Designing a nanobody against a glutaredoxin-like domain

The target was a glutaredoxin-like domain from Corynebacterium mycetoides, possibly one part of a larger protein.

Target sequence: MKNVALMVRSTCGSCDRVARQIQPVVSAAGASLELVDVDRDPEMAAEYGDRVPVVVIDGEEFACWEVDNDDLAAELAD

Starting nanobody (VHH): DVQLVESGGGLVQPGGSLRLSCAASESIFRNNPMAWYRQGPGEQRELVAVITARGRTSYADSVKGRFTISRDNAKNMVYLLMSNLRPEDTAVYYCNRSKNNPWGQGTQVTVSS

This is the structural model for those sequences.
């Protein structure tokens, strides 16, 4: 089972939209989805904060700002 | 130990093109996303483009369609091809993995007639 983390922050206007967009793809792939507030940790805020929302799959950054659901589905099937 | 070296900046007329280069140490570059940032006069540093280790690219709206980020994994190099440059693109350009890593000196891009 792959683990998908979506890095987000409360000031991010598109983060909820992207979370809703990818949820069906992640669920259909049998993967988990976790939303991670980068502002809980200064190092995460510095790592990801300028490019939230960030899709991270098993610790590897996959995409930021926008994500294509077909690309995500293909990555999770791998 | 110098971890990031940006080059290729210069003075260019509006509408012109430049190609920036970034030489990165293997420890910063290997298997990591790489990004270009810029900082204009009196402004905060802003992210303009990101490329993942597998080559997926993302761009800020202000540069989308005009800038192209690329990488050469064999050489640990990141590039930024800038086209149709505007005065608003004037800035010091920096490459980095993330803000958690020390910055290089940057390379100055000036767009002026």
């Amino acid at each position: 089972m792959k683990n998908v983390a979506l890095m987000v922050r409360s000031t991010c206007g598109s983060c909820d939209r992207v979370a809703r967009q990818i949820q069906p793809v992640v669920s259909a792939a049998g993967a988990s989805l976790e939303l991670v507030d980068v502002d809980r940790d200064p190092e995460m805020a510095a790592e990801y904060g300028d490019r939230v929302p960030v899709v991270v799959i098993d610790g590897e950054e996959f995409a930021c700002w926008e994500v294509d659901n077909d690309d995500l589905a293909a990555e999770l099937a791998d | 130990d110098v971890q990031l070296v940006e080059s290729g900046g210069g003075l260019v007329q509006p509408g012109g093109s430049l190609r920036l280069s970034c030489a990165a140490s293997e420890s910063i570059f290997r298997n990591n996303p790489m990004a270009w940032y810029r900082q204009g006069p009196g402004e905060q540093r802003e992210l303009v483009a990101v490329i993942t280790a597998r080559g997926r690219t993302s761009y800020a709206d202000s540069v989308k369609g005009r800038f192209t980020i690329s990488r050469d994994n064999a050489k640990n190099m990141v590039y930024l091809l800038m086209s149709n440059l505007r005065p608003e693109d004037t800035a010091v350009y920096y490459c980095n993995r993330s803000k958690n890593n020390p910055w290089g000196q940057g390379t100055q891009v000036t767009v002026s007639s």

The site was largely acidic. It spanned the target's helical residues E43, A46, E47, D71 and E75, strand residues E60 through C64, and loop residues D50, R51 and W65. The nanobody met it mainly through its CDR2 and CDR3 loops, with P33 of CDR1 and framework L47 alongside. Numbering is sequential along each chain and follows no antibody scheme.

Nothing here was measured: all structures and effects on binding are computational predictions. Every swap was made in the nanobody, and each variant was compared with the baseline, the best design up to that point.

The first variant swapped S to A at position 58 in CDR2 and N to S at position 100 in CDR3, and the modelled interface deteriorated. S58 had hydrogen-bonded to the backbone of target C64, whereas alanine, lacking a hydroxyl, only rested against W65. N100 had bonded to target E47 and the E43 backbone, while the shorter serine made no lasting contact. The nanobody shifted and lost contacts elsewhere too, so neither swap could be blamed alone.

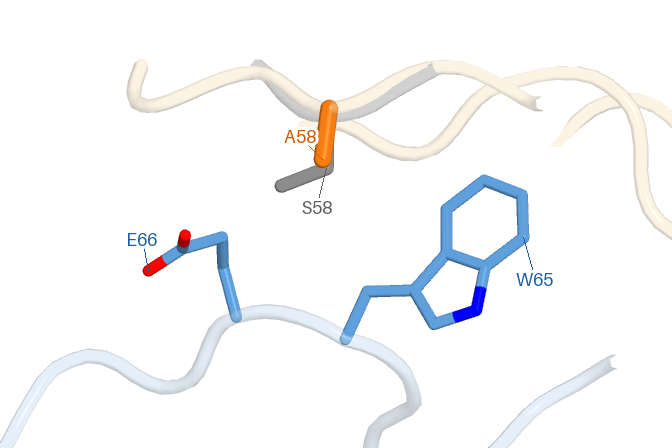
S to A at position 58 near target W65 and E66, with the old binder laid onto the new pose, the old side chain gray, the new one orange and target residues blue. Throughout, dashed lines are the polar contacts of just the one model drawn; the discussion ignores those that don't recur across predictions.

Swapping T to S at position 52 in CDR2 and R to A at position 97 in CDR3 made the modelled interface deteriorate sharply. T52 had only grazed target E61 and F62, but R97 had formed a salt bridge, a pairing of opposite charges, with E47. Alanine cannot do that, though the variant could not be placed reliably enough to check this explanation.

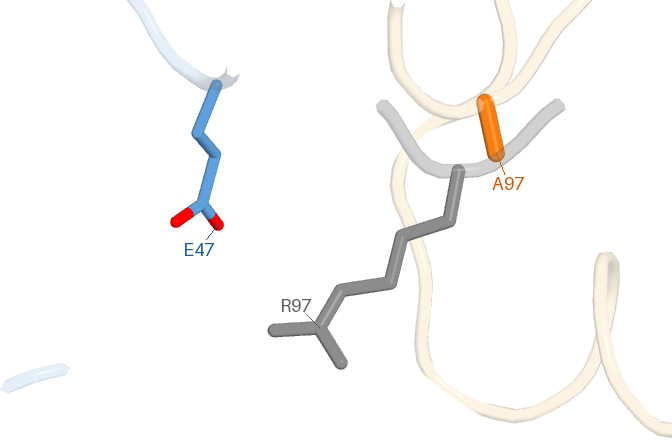
R to A at position 97, with target E47.

With P to L at position 33 and R to K at position 56, the modelled interface again deteriorated greatly. P33 had sat against target E61, while R56 in CDR2 had lain on F62 and paired with D71. Lysine keeps the charge but lacks arginine's flat guanidinium tip, and leucine is bulkier than proline. The binding position became uncertain, and either change might have been responsible.

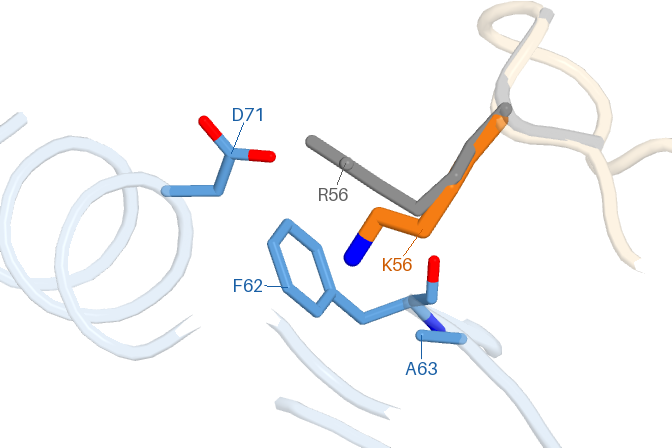
R to K at position 56 near target F62, A63 and D71, with the variant laid onto the earlier design's pose.

R to H at position 56, made alone, caused the modelled interface to deteriorate. Histidine kept no consistent contact with the target, and the nanobody adopted another orientation. Shorter and mostly uncharged, it probably could not both cover target F62 and pair with D71.

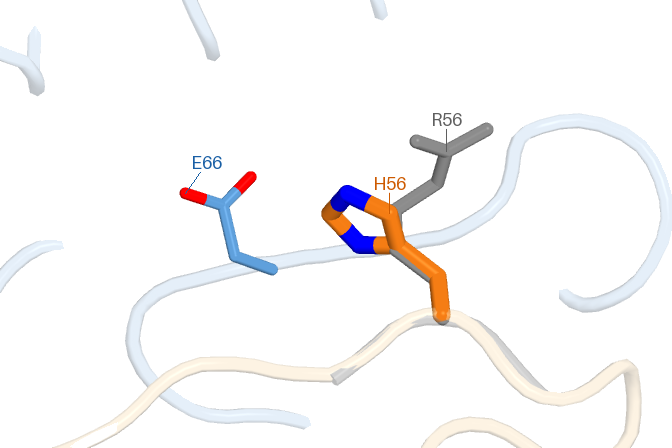
R to H at position 56 near target E66, with the old binder laid onto the new pose.

The modelled interface also deteriorated with R to Q at position 56. Glutamine likewise found no stable partner, and the nanobody sat differently. A flexible, polar side chain was apparently no substitute for arginine's reach and charge.

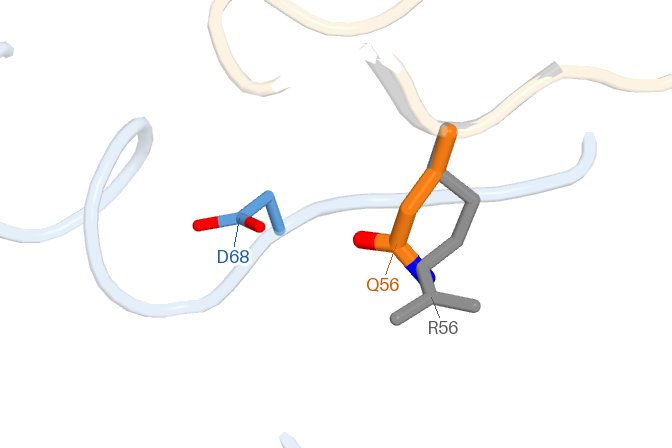
R to Q at position 56 near target D68, with the old binder laid onto the new pose.

Combining R to W at position 56 with N to Y at position 100 brought a large deterioration of the modelled interface. Aromatic rings replaced both the charge facing target D71 and the small amide bonded to E43 and E47. No dependable arrangement emerged, leaving their separate effects unknown.

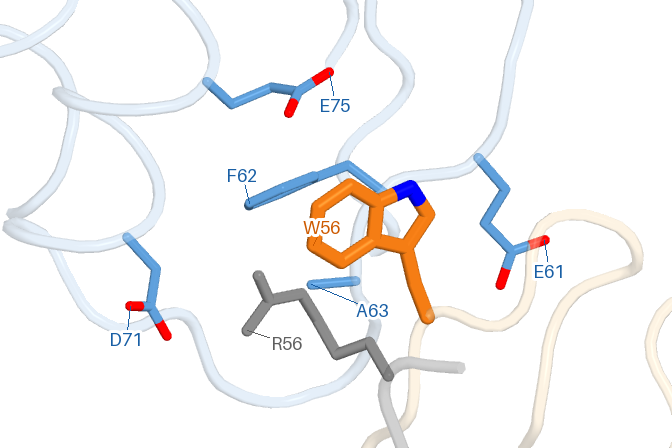
R to W at position 56, with target E61, F62, A63, D71 and E75.

The next variant carried R to K at position 54 in CDR2 and K to R at position 99 in CDR3, and the modelled interface improved. R54 had formed salt bridges with target E60 and E75, of which lysine kept the one to E75. R99 preserved the old lysine's packing against target A46 and D50 and its salt bridge to D50, and added a backbone-to-backbone hydrogen bond with A46. That bond may have helped, although the swaps were not separated. Both entered the baseline.

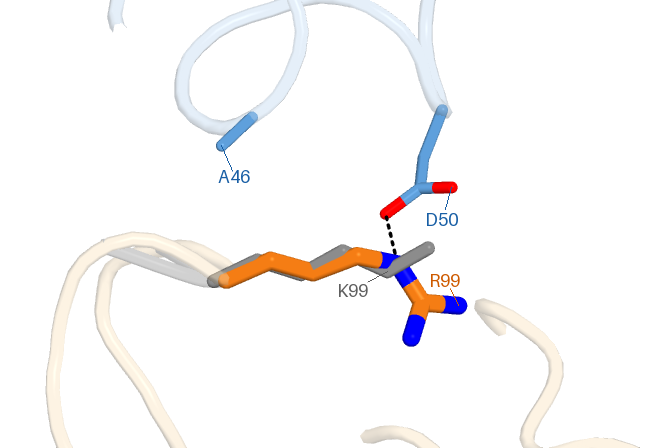
K to R at position 99, with target A46 and D50.

After T to V at position 52 and A to R at position 53, both in CDR2, the modelled interface improved. Valine, similar in shape to threonine, lay against target E61 as its predecessor had in the baseline. A53 had merely brushed E60, but arginine formed a salt bridge with it, engaging the carboxylate that position 54 had released. This was a plausible source of the gain, though not an isolated one. The baseline took on both swaps.

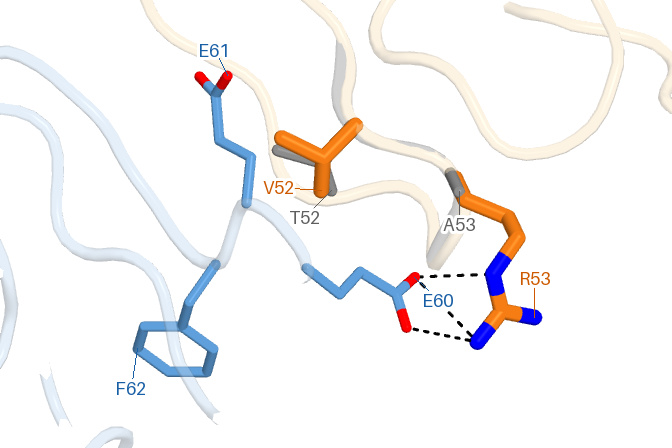
T to V at position 52 and A to R at position 53, with target E60, E61 and F62.

R to Y at position 97 together with R to Y at position 99 made the modelled interface deteriorate severely. The arginines had paired with target E47 and D50, respectively. Removing so much positive charge from a loop facing acidic residues was a likely cause, but the complex was too uncertain to show what the tyrosines did.

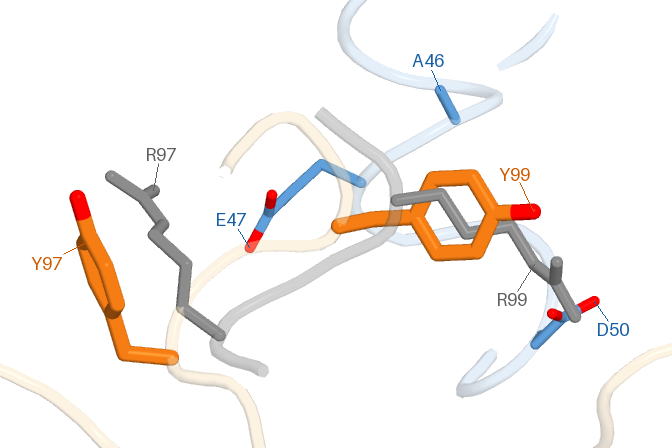
R to Y at positions 97 and 99, with target A46, E47 and D50.

For S to N at position 58 with S to W at position 98 in CDR3, the modelled interface deteriorated markedly. N58 kept the bond to the target's C64 backbone and reached that of E66, but gave up packing against W65. W98 leaned on target A46 and E47 without serine's hydrogen bond to E47. Elsewhere, binder R56 lost a bond to the F62 backbone, and N100 lost its bonds to E43 and E47. The new local contacts seemingly came at the neighbours' expense.

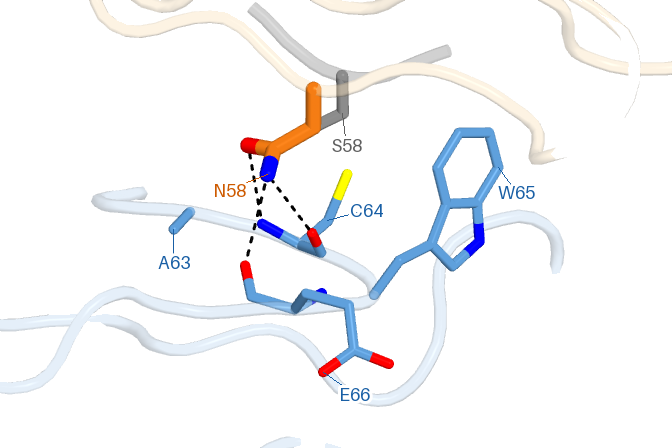
S to N at position 58, with target A63, C64, W65 and E66.

Swapping Y to Q at position 59 in CDR2 and S to G at position 98 led the modelled interface to deteriorate. Position 59 only skimmed target W65 with either residue. Glycine gave up serine's contacts with E47 and hardly met A46, and binder N100 again lost its hydrogen bonds. A more flexible CDR3 could explain this, although the glutamine may also have contributed.

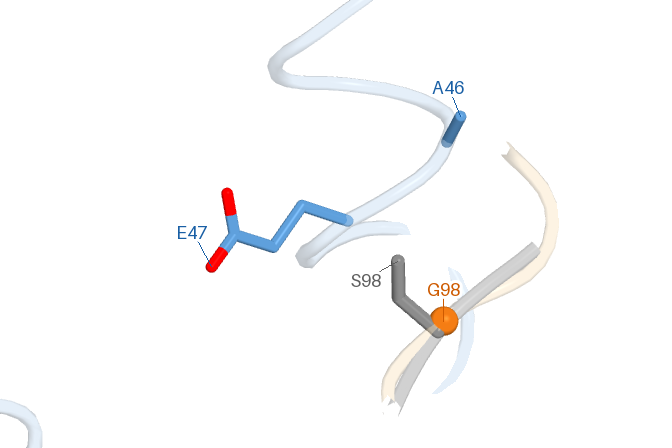
S to G at position 98, with target A46 and E47.

With R to P at position 53 and K to R at position 54, the modelled interface deteriorated. Proline lost the salt bridge to target E60 and only grazed E61, while the restored R54 paired with E75 without recovering E60. Binder R56 also lost its bond to the F62 backbone. The result suggested that engaging E60 mattered, though proline might also have distorted the loop.

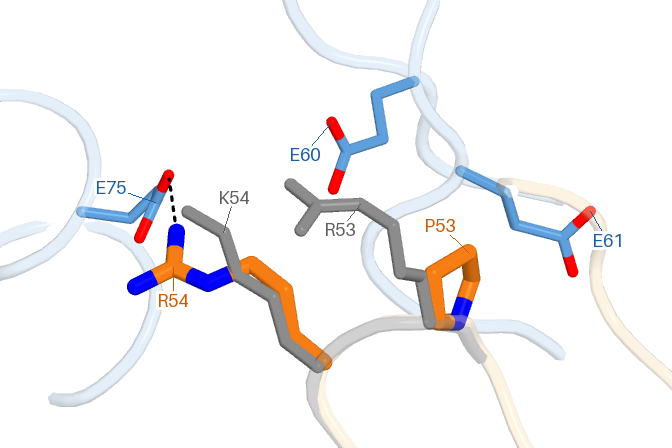
R to P at position 53 and K to R at position 54, with target E60, E61 and E75.

R to Y at position 56 produced a steep deterioration of the modelled interface. Arginine had bonded to the backbone of target F62, lain across F62 and A63, and paired with D71. Tyrosine held no lasting contact, and the nanobody moved. As with histidine and glutamine, the likely problem was losing a side chain that combined packing with charge.

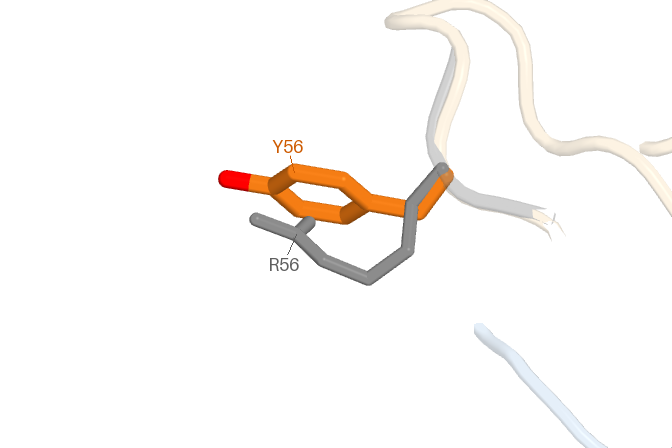
R to Y at position 56, with the old binder laid onto the new pose and no target residue close enough to draw.

When V to L at position 50 in CDR2 accompanied R to Y at position 99, the modelled interface deteriorated greatly. V50 had nestled against target R51 and C64, and R99 had paired with D50. The nanobody could no longer be placed with confidence, so leucine's effect could not be told apart from the loss of charge.

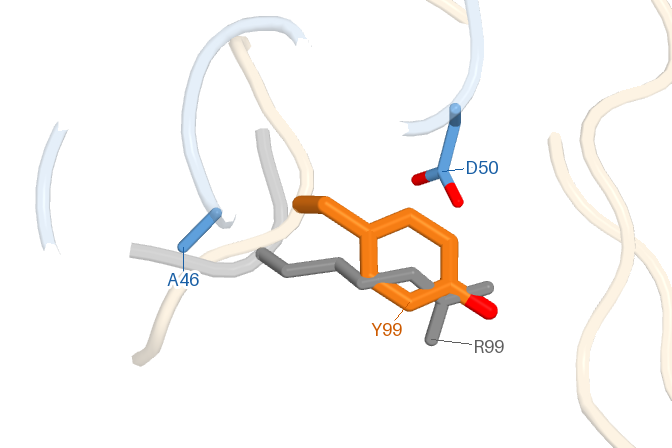
R to Y at position 99 near target A46 and D50, with the variant laid onto the earlier design's pose.

The single swap of Y to W at position 59 made the modelled interface deteriorate. Both rings had only marginal contact with target W65, so the contacts did not explain the loss.

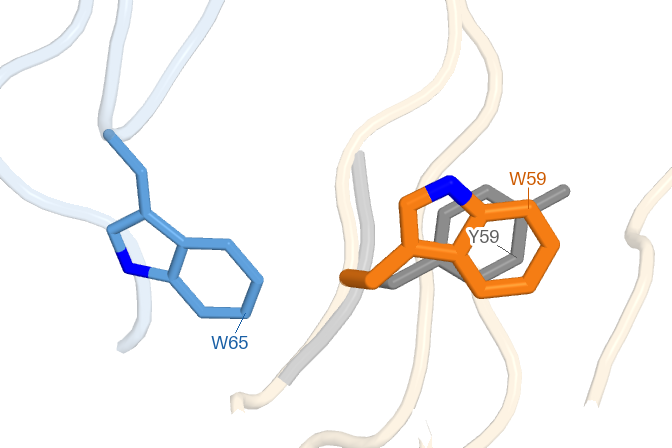
Y to W at position 59, with target W65.

With S to D at position 98, the modelled interface improved. Aspartate still lay against target E47 but lost serine's hydrogen bond and brought negative charges close together. Binder N100 also lost its contacts with A46 and E47, keeping its bond to the E43 backbone. These changes would ordinarily look unfavourable and did not account for the gain. D98 joined the baseline.

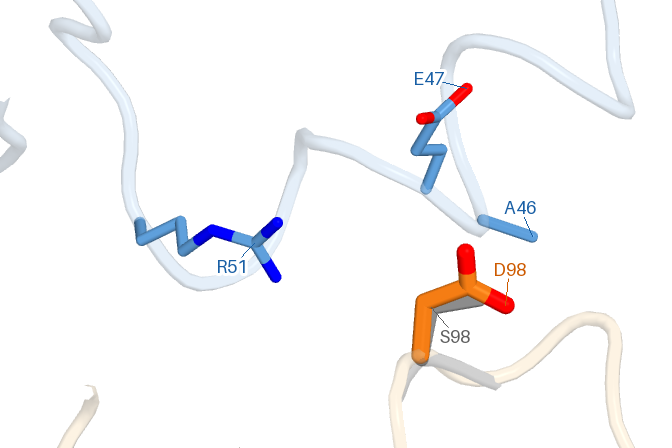
S to D at position 98, with target A46, E47 and R51.

V to Y at position 50 left the modelled interface essentially unchanged. Tyrosine kept valine's packing against target R51 and C64 and added a hydrogen bond to E61, while binder R97 gained a backbone hydrogen bond to R51. There was apparently room for a ring, but the added bonds brought no clear benefit, and valine stayed.

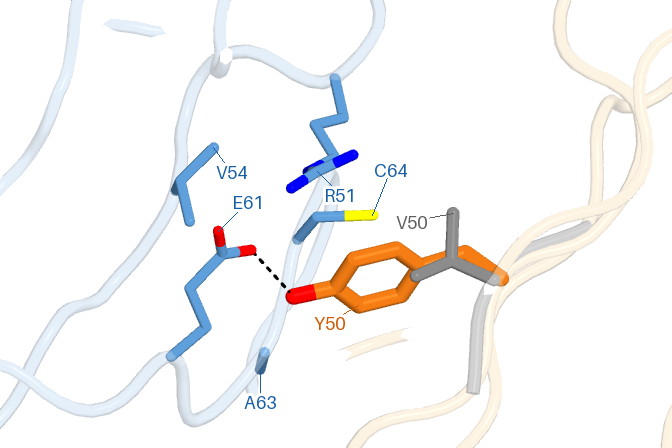
V to Y at position 50, with target R51, V54, E61, A63 and C64.

On its own, R to Y at position 99 caused the modelled interface to deteriorate. Tyrosine retained the backbone bond to target A46 and the packing against A46 and D50, but a neutral hydrogen bond replaced the salt bridge to D50. Binder R97's new backbone bond to target R51 did not compensate. This pointed to the value of positive charge here, in line with the earlier variants containing Y99.

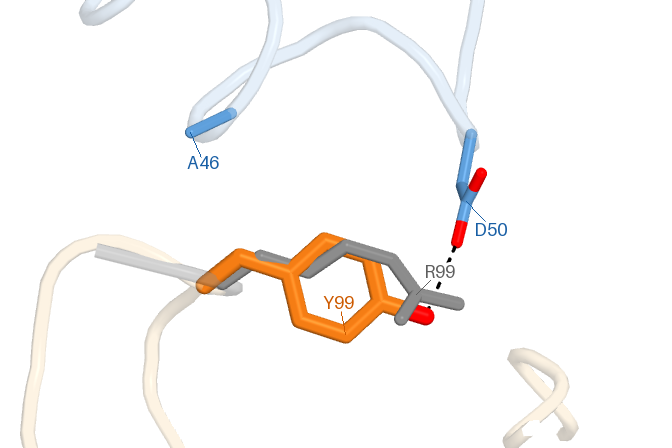
R to Y at position 99, with target A46 and D50.

After R to K at position 97, the modelled interface held about level. In this baseline R97 had no salt bridge and only skirted target E47 and R51, and lysine just grazed R51. Exchanging similarly charged residues at so loose a contact probably mattered little, and arginine was retained.

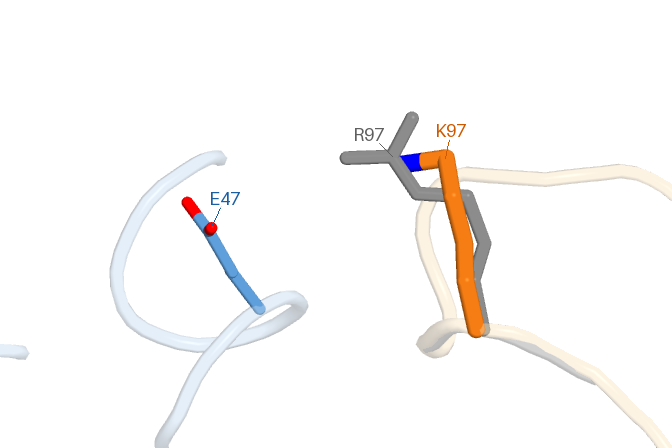
R to K at position 97, with target E47.

The best design overall carried T to V at position 52, A to R at position 53, R to K at position 54, S to D at position 98 and K to R at position 99. Its modelled interface was greatly improved over the start and was predicted with confidence.

Final nanobody: DVQLVESGGGLVQPGGSLRLSCAASESIFRNNPMAWYRQGPGEQRELVAVIVRKGRTSYADSVKGRFTISRDNAKNMVYLLMSNLRPEDTAVYYCNRDRNNPWGQGTQVTVSS

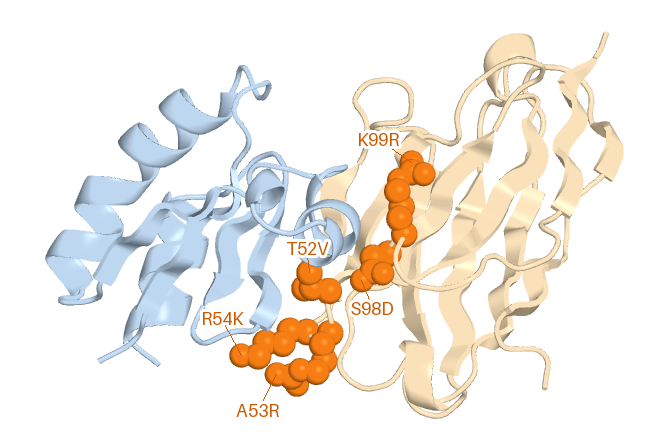
The whole final complex, with the target pale blue, the binder pale orange and side chains that differ from the start as orange spheres.

Against this target, the predictions favored positive side chains matched to particular carboxylates: binder R53 to target E60, K54 to E75, R56 to D71 and R99 to D50. The evidence was firmest for R56, which also covered target F62 and A63, and for the charge at position 99. Around these, binder P33 and V52 lay against target E61, V50 against R51 and C64, L47 against D50, R51 and W65, and A60 against W65. Small polar residues supplied hydrogen bonds to the target's backbone, S58 to C64 and N100 to E43. Position 50 tolerated tyrosine and position 97 lysine, while position 98 favored aspartate for reasons the contacts left unclear.

The predictions argued against replacing R56, putting tyrosine at position 99 or putting tryptophan at position 59. Less certainly, because the swaps came in pairs, they disfavored proline at position 53, glycine or tryptophan at position 98, removing the charge at position 97, and altering S58 or N100.